Scientist: The target is the replication-relaxation protein from Mycobacteriales: MSARSRTGVGGLSERDVELLRLLSVLRLLNGGQLQRLLVSDGSPATRARRARSVLQRLYIRGLVGRLDRRVGGIRAGSDGFVYRLTSRGFTALAQIDGSPRRRVASEPGERFVAHVLAVSELYVGLVETTRDANETSLRLVSFDAEPACWRRYPAAHGGTSTIRPDAFVQTGDGERGYVHFIECDMATESLTTIRAKCRSYVSYWRSGSEQRRIGTFPRVLWVVPNTARAERIAGVIRHLPVEVRPLFAVTTAENSIGLLLGQSNEAPTLKGGES

The starting minibinder is: MLRVEIEGQTLELRRSPEHYSVKQELDPDPEHLGEGRTVVAETDEGEFWVMYSLFRDDDGRVFAVAQAFPRERE

Folding the sequences together gives this model.
């Protein structure tokens, strides 16, 4: 039995509300990602069926929408439809927890969809790795996606500047906490653009604004699709002044979850520190 | 615990897998506050890049926020 407010959204289970909140935070999730987040017990077939049931119920009620399979003229991937909240979905959440209503934006382009789904995949991987507290001390403390992860700060001489990370992530391993700004690189931006983003993070670090806000400065983690791209971005970082290079790290999507949880590729180098 | 000298005061940084960090009140007030700075510190555990900033909070107390990263040959 779902324990919900009866302010006009009756019949929503706890799992229904959880799905709406996930879409509010992450903006886009595909069916496979939603299945992995919502249902962790039972056989694979049972989990798939339960996830489809929740998605179908919310779709029929008009609370979630599905993007066109050919977003921008190209087929959607094999992970099912891409889902987002509708205006009615945002209204339902506002009634449950007082969140402001939002208008639904026009249909997004393919590059935007792919990028947002890559950010969502980080969240899904972190949840899957950390959700069994009986088997691990690893924790996902918080995950802010856009725009909650953006930071505004005073610019020199009379304005404000903004950094726009793809996410701000807090994790822990039972003993220590970690904070990261995330940049999901889809290998579509020029290295000049990457360099400009790095310089923006350096400027933000120099301002002291984040340090005042949270008592540390998040490491900026570039999450990239493959090793070749990682080496190119590492090259950009090597051309930064040596004293600011420690602000940045680069990893592939495959290795990103381990790195974020302090289980980084502590390659033989750390073990070999005794050599 | 990593100990470094910043602005004439000892900071005691806590370990994490990739670096050390601390937010620590300074007393007495240092002469300079403001922008982030980086220095090289020699410690019993080797040389570190120490990236830090000094700021005054709303109560007038001065804090250092510092992160230290191993300085390896490059």
């Amino acid at each position: 039995m779902s324990a919900r407010s009866r302010t006009g959204v009756g019949g929503l289970s706890e799992r229904d509300v959880e799905l709406l909140r996930l879409l509010s935070v992450l903006r886009l999730l595909n069916g496979g990602q939603l299945q992995r987040l919502l249902v962790s017990d039972g056989s694979p077939a049972t989990r798939a069926r339960r996830a489809r049931s929740v998605l179908q119920r919310l779709y029929i009620r008009g609370l979630v929408g599905r993007l066109d399979r050919r977003v921008g003229g190209i087929r959607a991937g094999s992970d099912g439809f891409v889902y987002r909240l509708t205006s009615r979905g945002f209204t339902a959440l506002a009634q449950i927890d007082g969140s402001p209503r939002r208008r639904v934006a026009s249909e997004p382009g393919e590059r935007f969809v792919a990028h947002v789904l890559a950010v969502s995949e980080l969240y899904v991987g972190l949840v899957e790795t950390t959700r069994d507290a009986n088997e691990t001390s690893l924790r996902l403390v918080s995950f802010d996606a856009e725009p909650a992860c953006w930071r505004r700060y005073p610019a020199a001489h009379g304005g404000t500047s903004t950094i726009r990370p793809d996410a701000f992530v807090q994790t822990g391993d039972g003993e220590r906490g970690y904070v990261h700004f995330i940049e999901c690189d889809m290998a579509t931006e020029s290295l000049t653009t990457i360099r400009a983003k790095c310089r923006s993070y350096v400027s933000y670090w120099r301002s002291g604004s984040e340090q005042r806000r949270i008592g540390t400065f998040p490491r900026v983690l570039w999450v990239v699709p493959n090793t070749a791209r990682a080496e190119r971005i590492a090259g950009v970082i090597r051309h930064l002044p040596v004293e600011v290079r420690p602000l940045f790290a680069v990893t592939t999507a495959e290795n990103s979850i381990g790195l974020l949880l302090g289980q980084s590729n502590e390659a033989p180098t750390l073990k070999g520190g005794e050599s | 615990m990593l100990r470094v000298e910043i602005e004439g005061q000892t900071l005691e940084l806590r370990r994490s897998p990739e670096h050390y960090s601390v937010k620590q009140e300074l007393d007495p007030d240092p002469e300079h506050l403001g922008e982030g700075r980086t220095v090289v510190a020699e410690t019993d555990e080797g040389e570190f890049w120490v990236m830090y900033s000094l700021f005054r909070d709303d109560d007038g107390r001065v804090f250092a926020v510092a992160q230290a990263f191993p300085r390896e040959r490059e």

Where do they meet?

Colleague: The binder's strands cover a hydrophobic patch formed by target Trp205, Val242, Pro246 and Leu247. The site also includes the stretch from Gln211 to Phe217 and several arginines. Residues numbered up to 74 here are the binder's, and higher ones are the target's. All structures and effects of sequence changes are computed, not measured.

Scientist: Compared with the starting design, does G36A improve binding?

Colleague: Yes, predicted binding improves greatly. Loop residue Gly36 makes a backbone-to-backbone hydrogen bond with target Arg206. Alanine keeps it and also rests against Trp205 and Arg206, so its methyl probably fills a small gap. Elsewhere, Ser53 gains contact with Gln211, and Asp58 forms a salt bridge with Arg212. This becomes the working design.

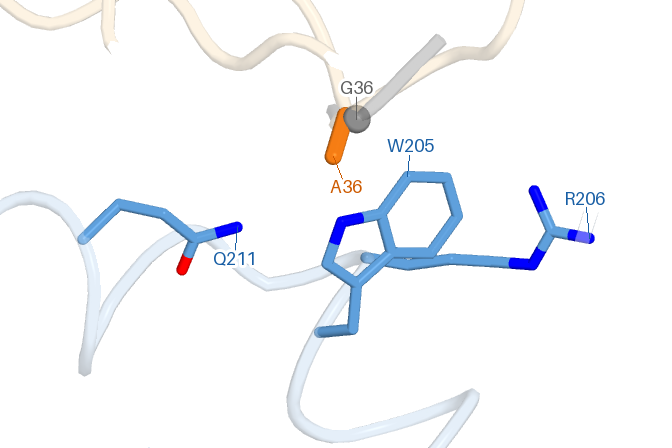
G36A beside target Trp205, Arg206 and Gln211, with the old side chain gray, the new one orange and target residues blue. Throughout, dashed lines are the polar contacts of just the one model drawn; the text follows the consensus of the predictions, so the two can differ.

Scientist: Gain, loss or no change from S53E?

Colleague: A large predicted loss. Ser53, on the fifth strand, sits against target Gln211, and with glutamate the binder cannot be placed confidently. The longer, charged side chain may not fit there.

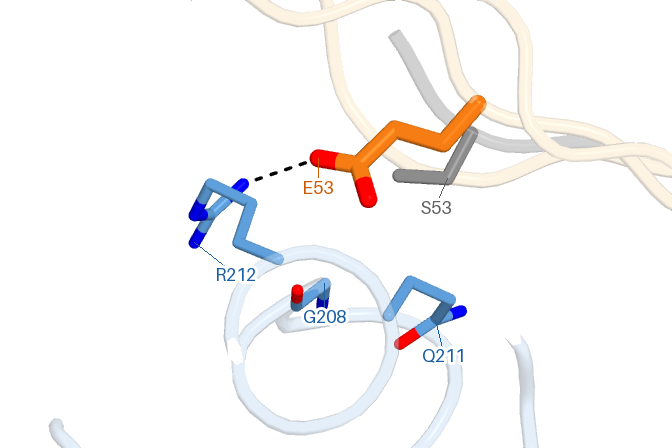
S53E with target Gly208, Gln211 and Arg212.

Scientist: Would E35D hurt the binder's grip?

Colleague: Yes, it is expected to weaken binding. Either acid at this loop position only grazes target Arg206, but the variant loses Ser53's contact with Gln211, suggesting an indirect effect.

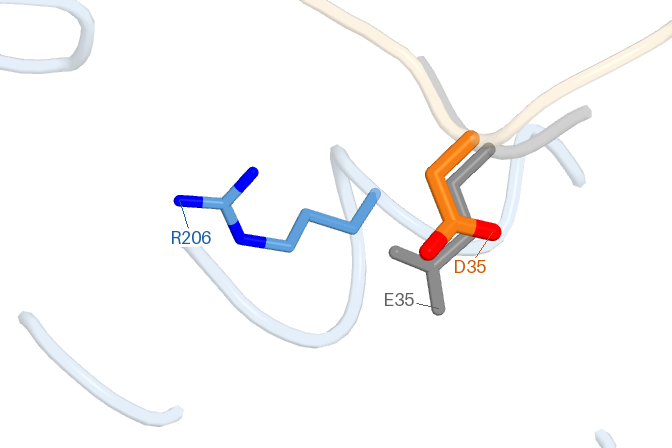
E35D beside target Arg206.

Scientist: Is binding diminished with K23R and A36I?

Colleague: Yes, sharply, in the prediction. Lys23, on the third strand, only brushes target Gly215, while Ala36 nestles against Trp205 and Arg206. No reliable complex emerges for the variant. Branched isoleucine may overfill alanine's space, though either change could be responsible.

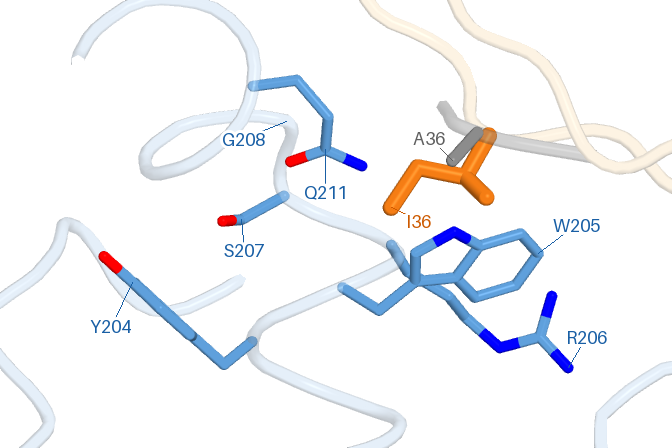
A36I laid onto the earlier design's pose, near target Trp205, Arg206 and Gln211.

Scientist: Is the effect of M51V on affinity positive, negative or null?

Colleague: Strongly negative, as modelled. Met51 reaches from the fifth strand to target Trp205, Pro246 and Leu247. With valine the docking becomes uncertain, perhaps because this short side chain cannot reach into the patch.

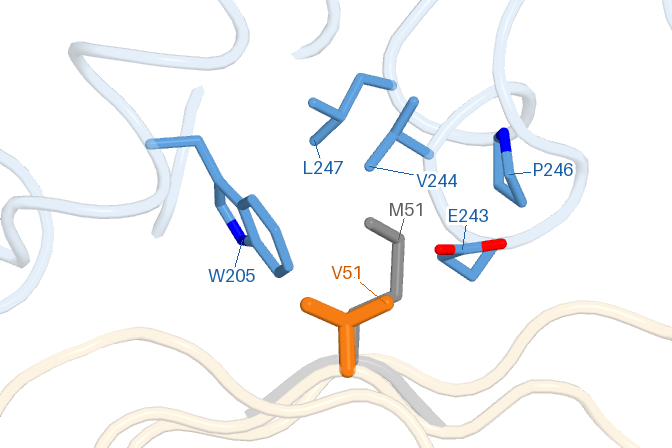
M51V laid onto the earlier design's pose, near target Trp205, Pro246 and Leu247.

Scientist: Is the R37I variant a stronger binder than the working design?

Colleague: No, it is predicted to be weaker. Both side chains, on the fourth strand, scarcely meet target Trp205. Pro17 loses a contact with Arg176, but nothing at the changed position explains the decline.

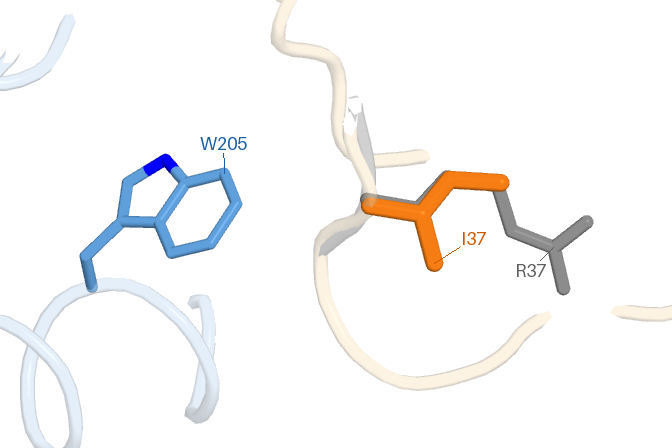
R37I beside target Trp205.

Scientist: Does A36H with T38R improve on the working design?

Colleague: No, predicted binding declines steeply. Thr38, on the fourth strand, lies against target Glu243 and hydrogen-bonds to its backbone. The variant has no dependable placement. Arginine might break that bond, or histidine might crowd Ala36's spot by Trp205.

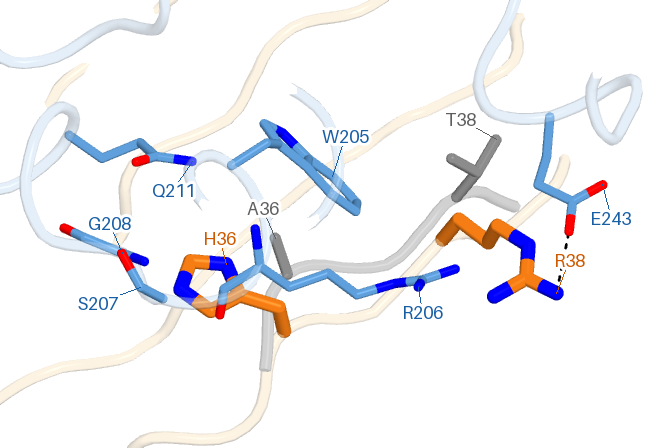
A36H and T38R with target Trp205, Arg206 and Glu243.

Scientist: Gain, loss or no change from K23R with R37Y?

Colleague: A large computed loss. Positions 23 and 37 keep their faint contacts with target Gly215 and Trp205, respectively, while Ser53 parts from Gln211. That hardly explains so large a drop.

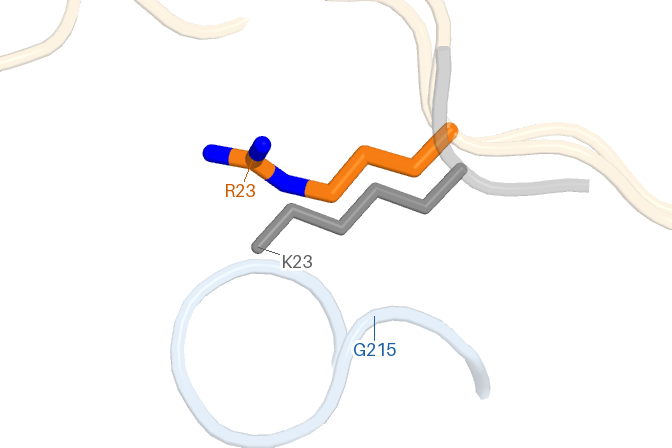
K23R beside target Gly215.

Scientist: Would R15Q with K23S hurt the grip?

Colleague: Yes, it should weaken considerably, going by the prediction. On the second strand, Gln15 keeps Arg15's backbone hydrogen bond to target Arg176. Ser23 touches Gly215 more fully than lysine does, and Pro17 loses Arg176. These mixed shifts give no clear cause.

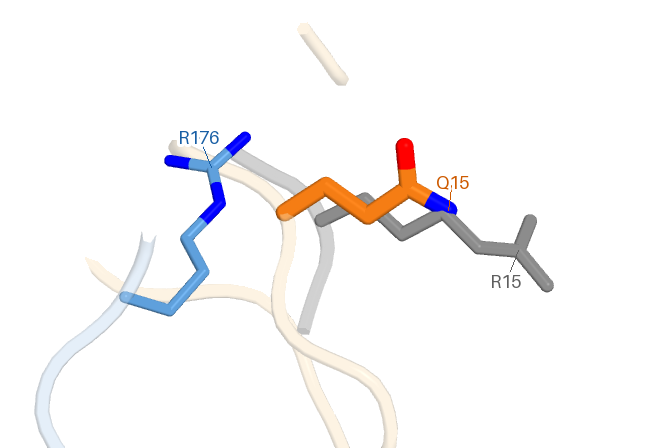
R15Q beside target Arg176.

Scientist: Is binding diminished with M51W and F69R?

Colleague: Yes, modelled binding is greatly diminished. Met51 and Phe69, on the sixth strand, both cover target Pro246, and the variant finds no convincing fit. Tryptophan may be too bulky, and arginine brings charge to a nonpolar surface.

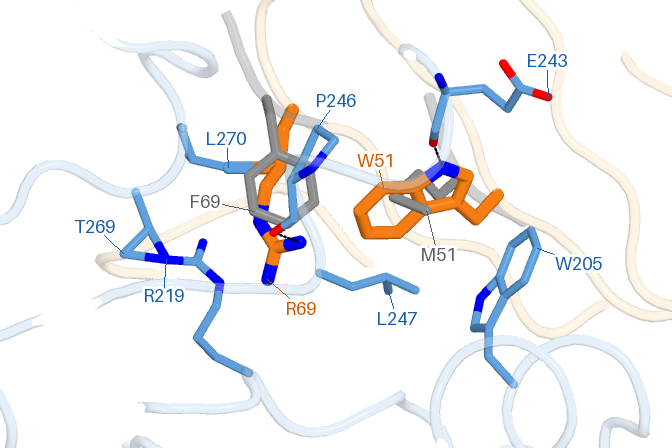
M51W and F69R with target Trp205, Arg219, Pro246 and Leu247.

Scientist: Is the effect of S16Q positive, negative or null?

Colleague: About null for predicted affinity. Ser16, on the second strand, skims target Arg176, and glutamine also skims Gly177. The binder shifts and loses the Asp58 salt bridge to Arg212 at no evident net cost. The working design keeps serine.

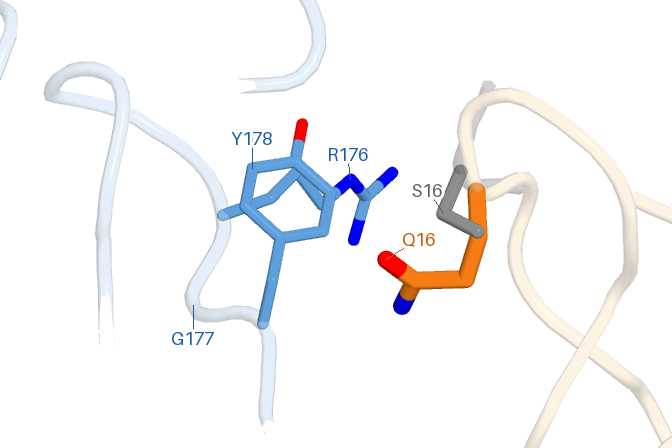
S16Q with target Arg176, Gly177 and Tyr178.

Scientist: Is the F69M variant a stronger binder?

Colleague: No, it is predicted to be much weaker. Methionine still touches target Pro246, as phenylalanine does. A flat aromatic ring may suit proline better than a flexible chain, though the contacts alone don't show that.

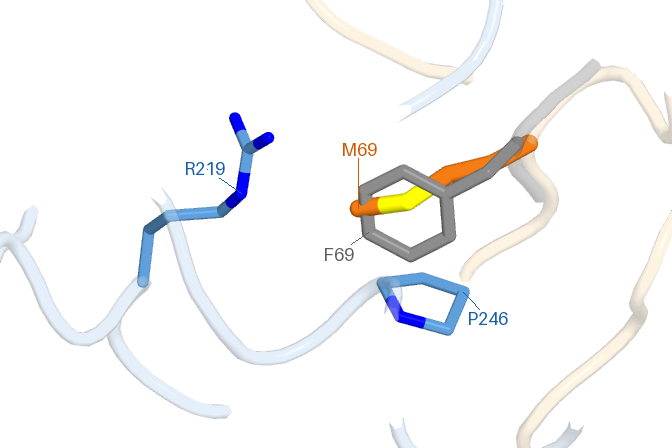
F69M with target Arg219 and Pro246.

Scientist: Does P17G with M51L improve binding?

Colleague: Yes, computed binding improves. Leu51 keeps methionine's contacts with target Trp205 and Leu247 but gives up Pro246. In the loop, Pro17 leans on Arg176 and Tyr178, which glycine hardly reaches, and Glu18 loses its salt bridge to Arg219. Lost contacts don't explain a gain, but leucine may fit more neatly, or glycine may relax the loop. Both changes join G36A in the working design.

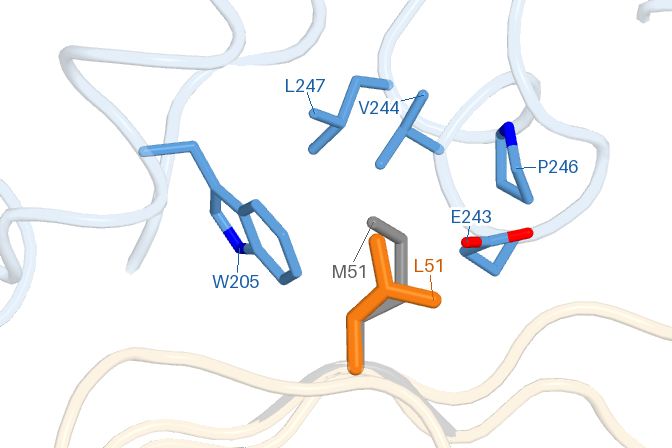
M51L with target Trp205, Pro246 and Leu247.

Scientist: Gain, loss or no change from S16N with H32Q?

Colleague: Essentially no predicted change. Asn16, like serine, lightly touches target Arg176, Gly177 and Tyr178, and loop position 32 has no lasting target contact either way. Neither change is kept from this variant.

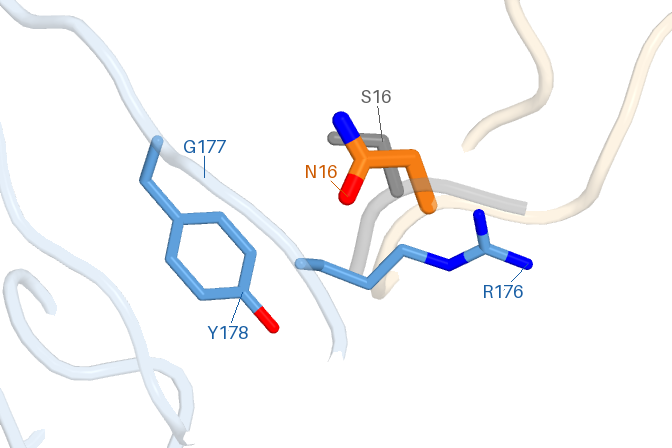
S16N with target Arg176, Gly177 and Tyr178.

Scientist: Would K23S with T38M hurt the grip?

Colleague: Yes, expected binding weakens severely, and the binder's position becomes uncertain. Methionine lacks the hydroxyl that Thr38 offers to target Glu243's backbone. However, K23S, near Gly215, also appears in an earlier large loss and may contribute.

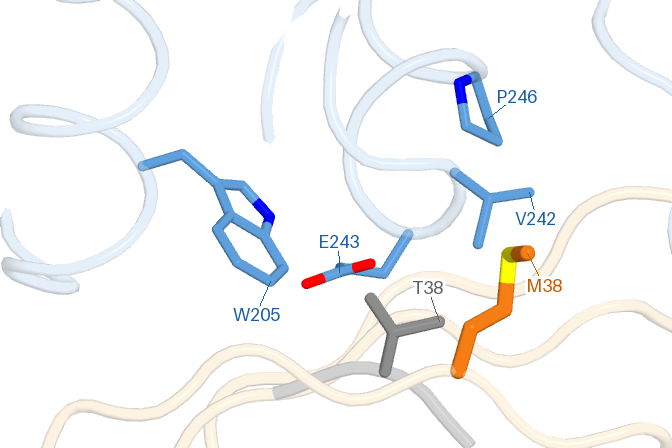
T38M with target Trp205, Val242, Glu243 and Pro246.

Scientist: Is binding diminished with Q67R and F69R?

Colleague: Yes, heavily, as modelled. On the sixth strand, Gln67 hydrogen-bonds to target Thr216 and the backbone of Phe217, while Phe69 now lies against Arg219 and Pro246. The variant yields no trustworthy arrangement. Two arginines could disrupt those contacts and repel Arg219.

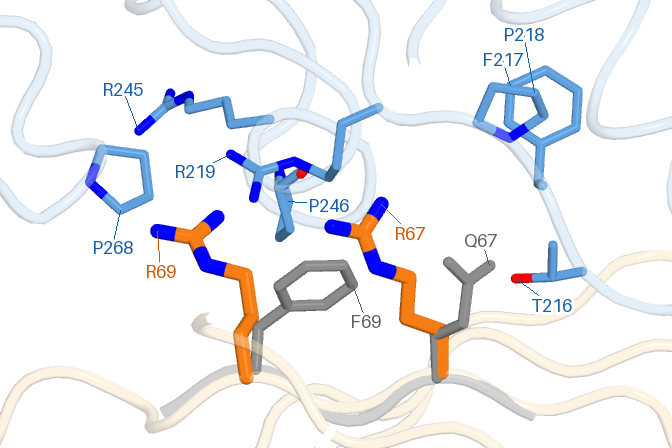
Q67R and F69R laid onto the earlier design's pose, near target Thr216, Phe217, Arg219 and Pro246.

Scientist: Is the effect of E18D with H32Q positive, negative or null?

Colleague: Positive for predicted affinity. Loop residue Glu18 rests against target Asn265, whereas the shorter aspartate restores the salt bridge to Arg219. Position 32 still makes no steady contact, and H32Q is neutral alongside S16N, so E18D is the likelier cause, though it is never tested alone. Both are kept.

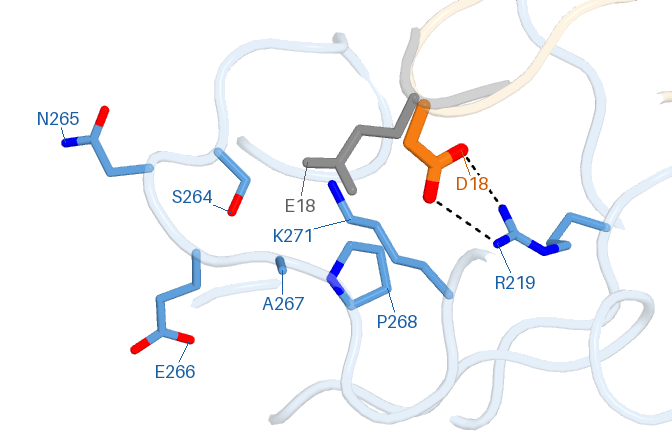
E18D with target Arg219 and Asn265.

Scientist: Which design is best overall?

Colleague: The one carrying P17G, E18D, H32Q, G36A and M51L, which has a confidently modelled interface and is predicted to bind far better than the start: MLRVEIEGQTLELRRSGDHYSVKQELDPDPEQLGEARTVVAETDEGEFWVLYSLFRDDDGRVFAVAQAFPRERE

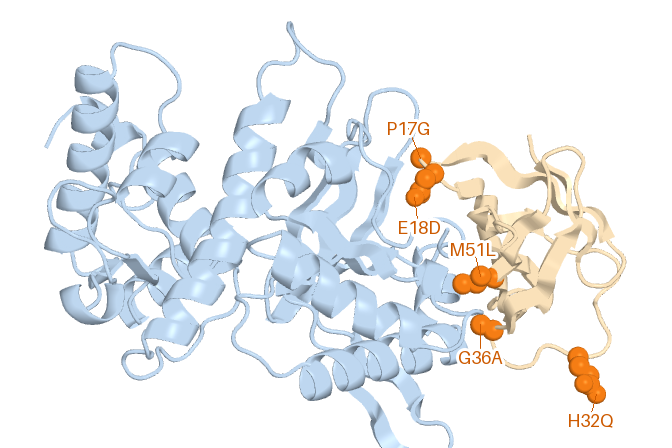
The final complex, with the target pale blue, the binder pale orange and side chains that differ from the start as orange spheres.

Scientist: So what does this target want from a binder?

Colleague: The predictions favor closely sized hydrophobic side chains: alanine at 36 against target Trp205 and Arg206, leucine or methionine at 51 against Trp205 and Leu247, and phenylalanine at 69 over Pro246. Trp49, Phe55 and Val65 add packing, though no variant tests them.

Around these, they favor a small Ser53 by target Gln211, hydrogen bonds from Thr38 and Gln67 to the target's backbone, and aspartate at 18 facing Arg219. Positions 16 and 32 appear tolerant.

They disfavor glutamate at 53, valine at 51 and methionine at 69. Bulky residues at 36 or 38 and arginine at 67 or 69 also look costly, though only paired changes show it. Lys23, Glu35 and Arg37 are best retained despite their modest contacts, since every variant altering them is predicted to bind more weakly.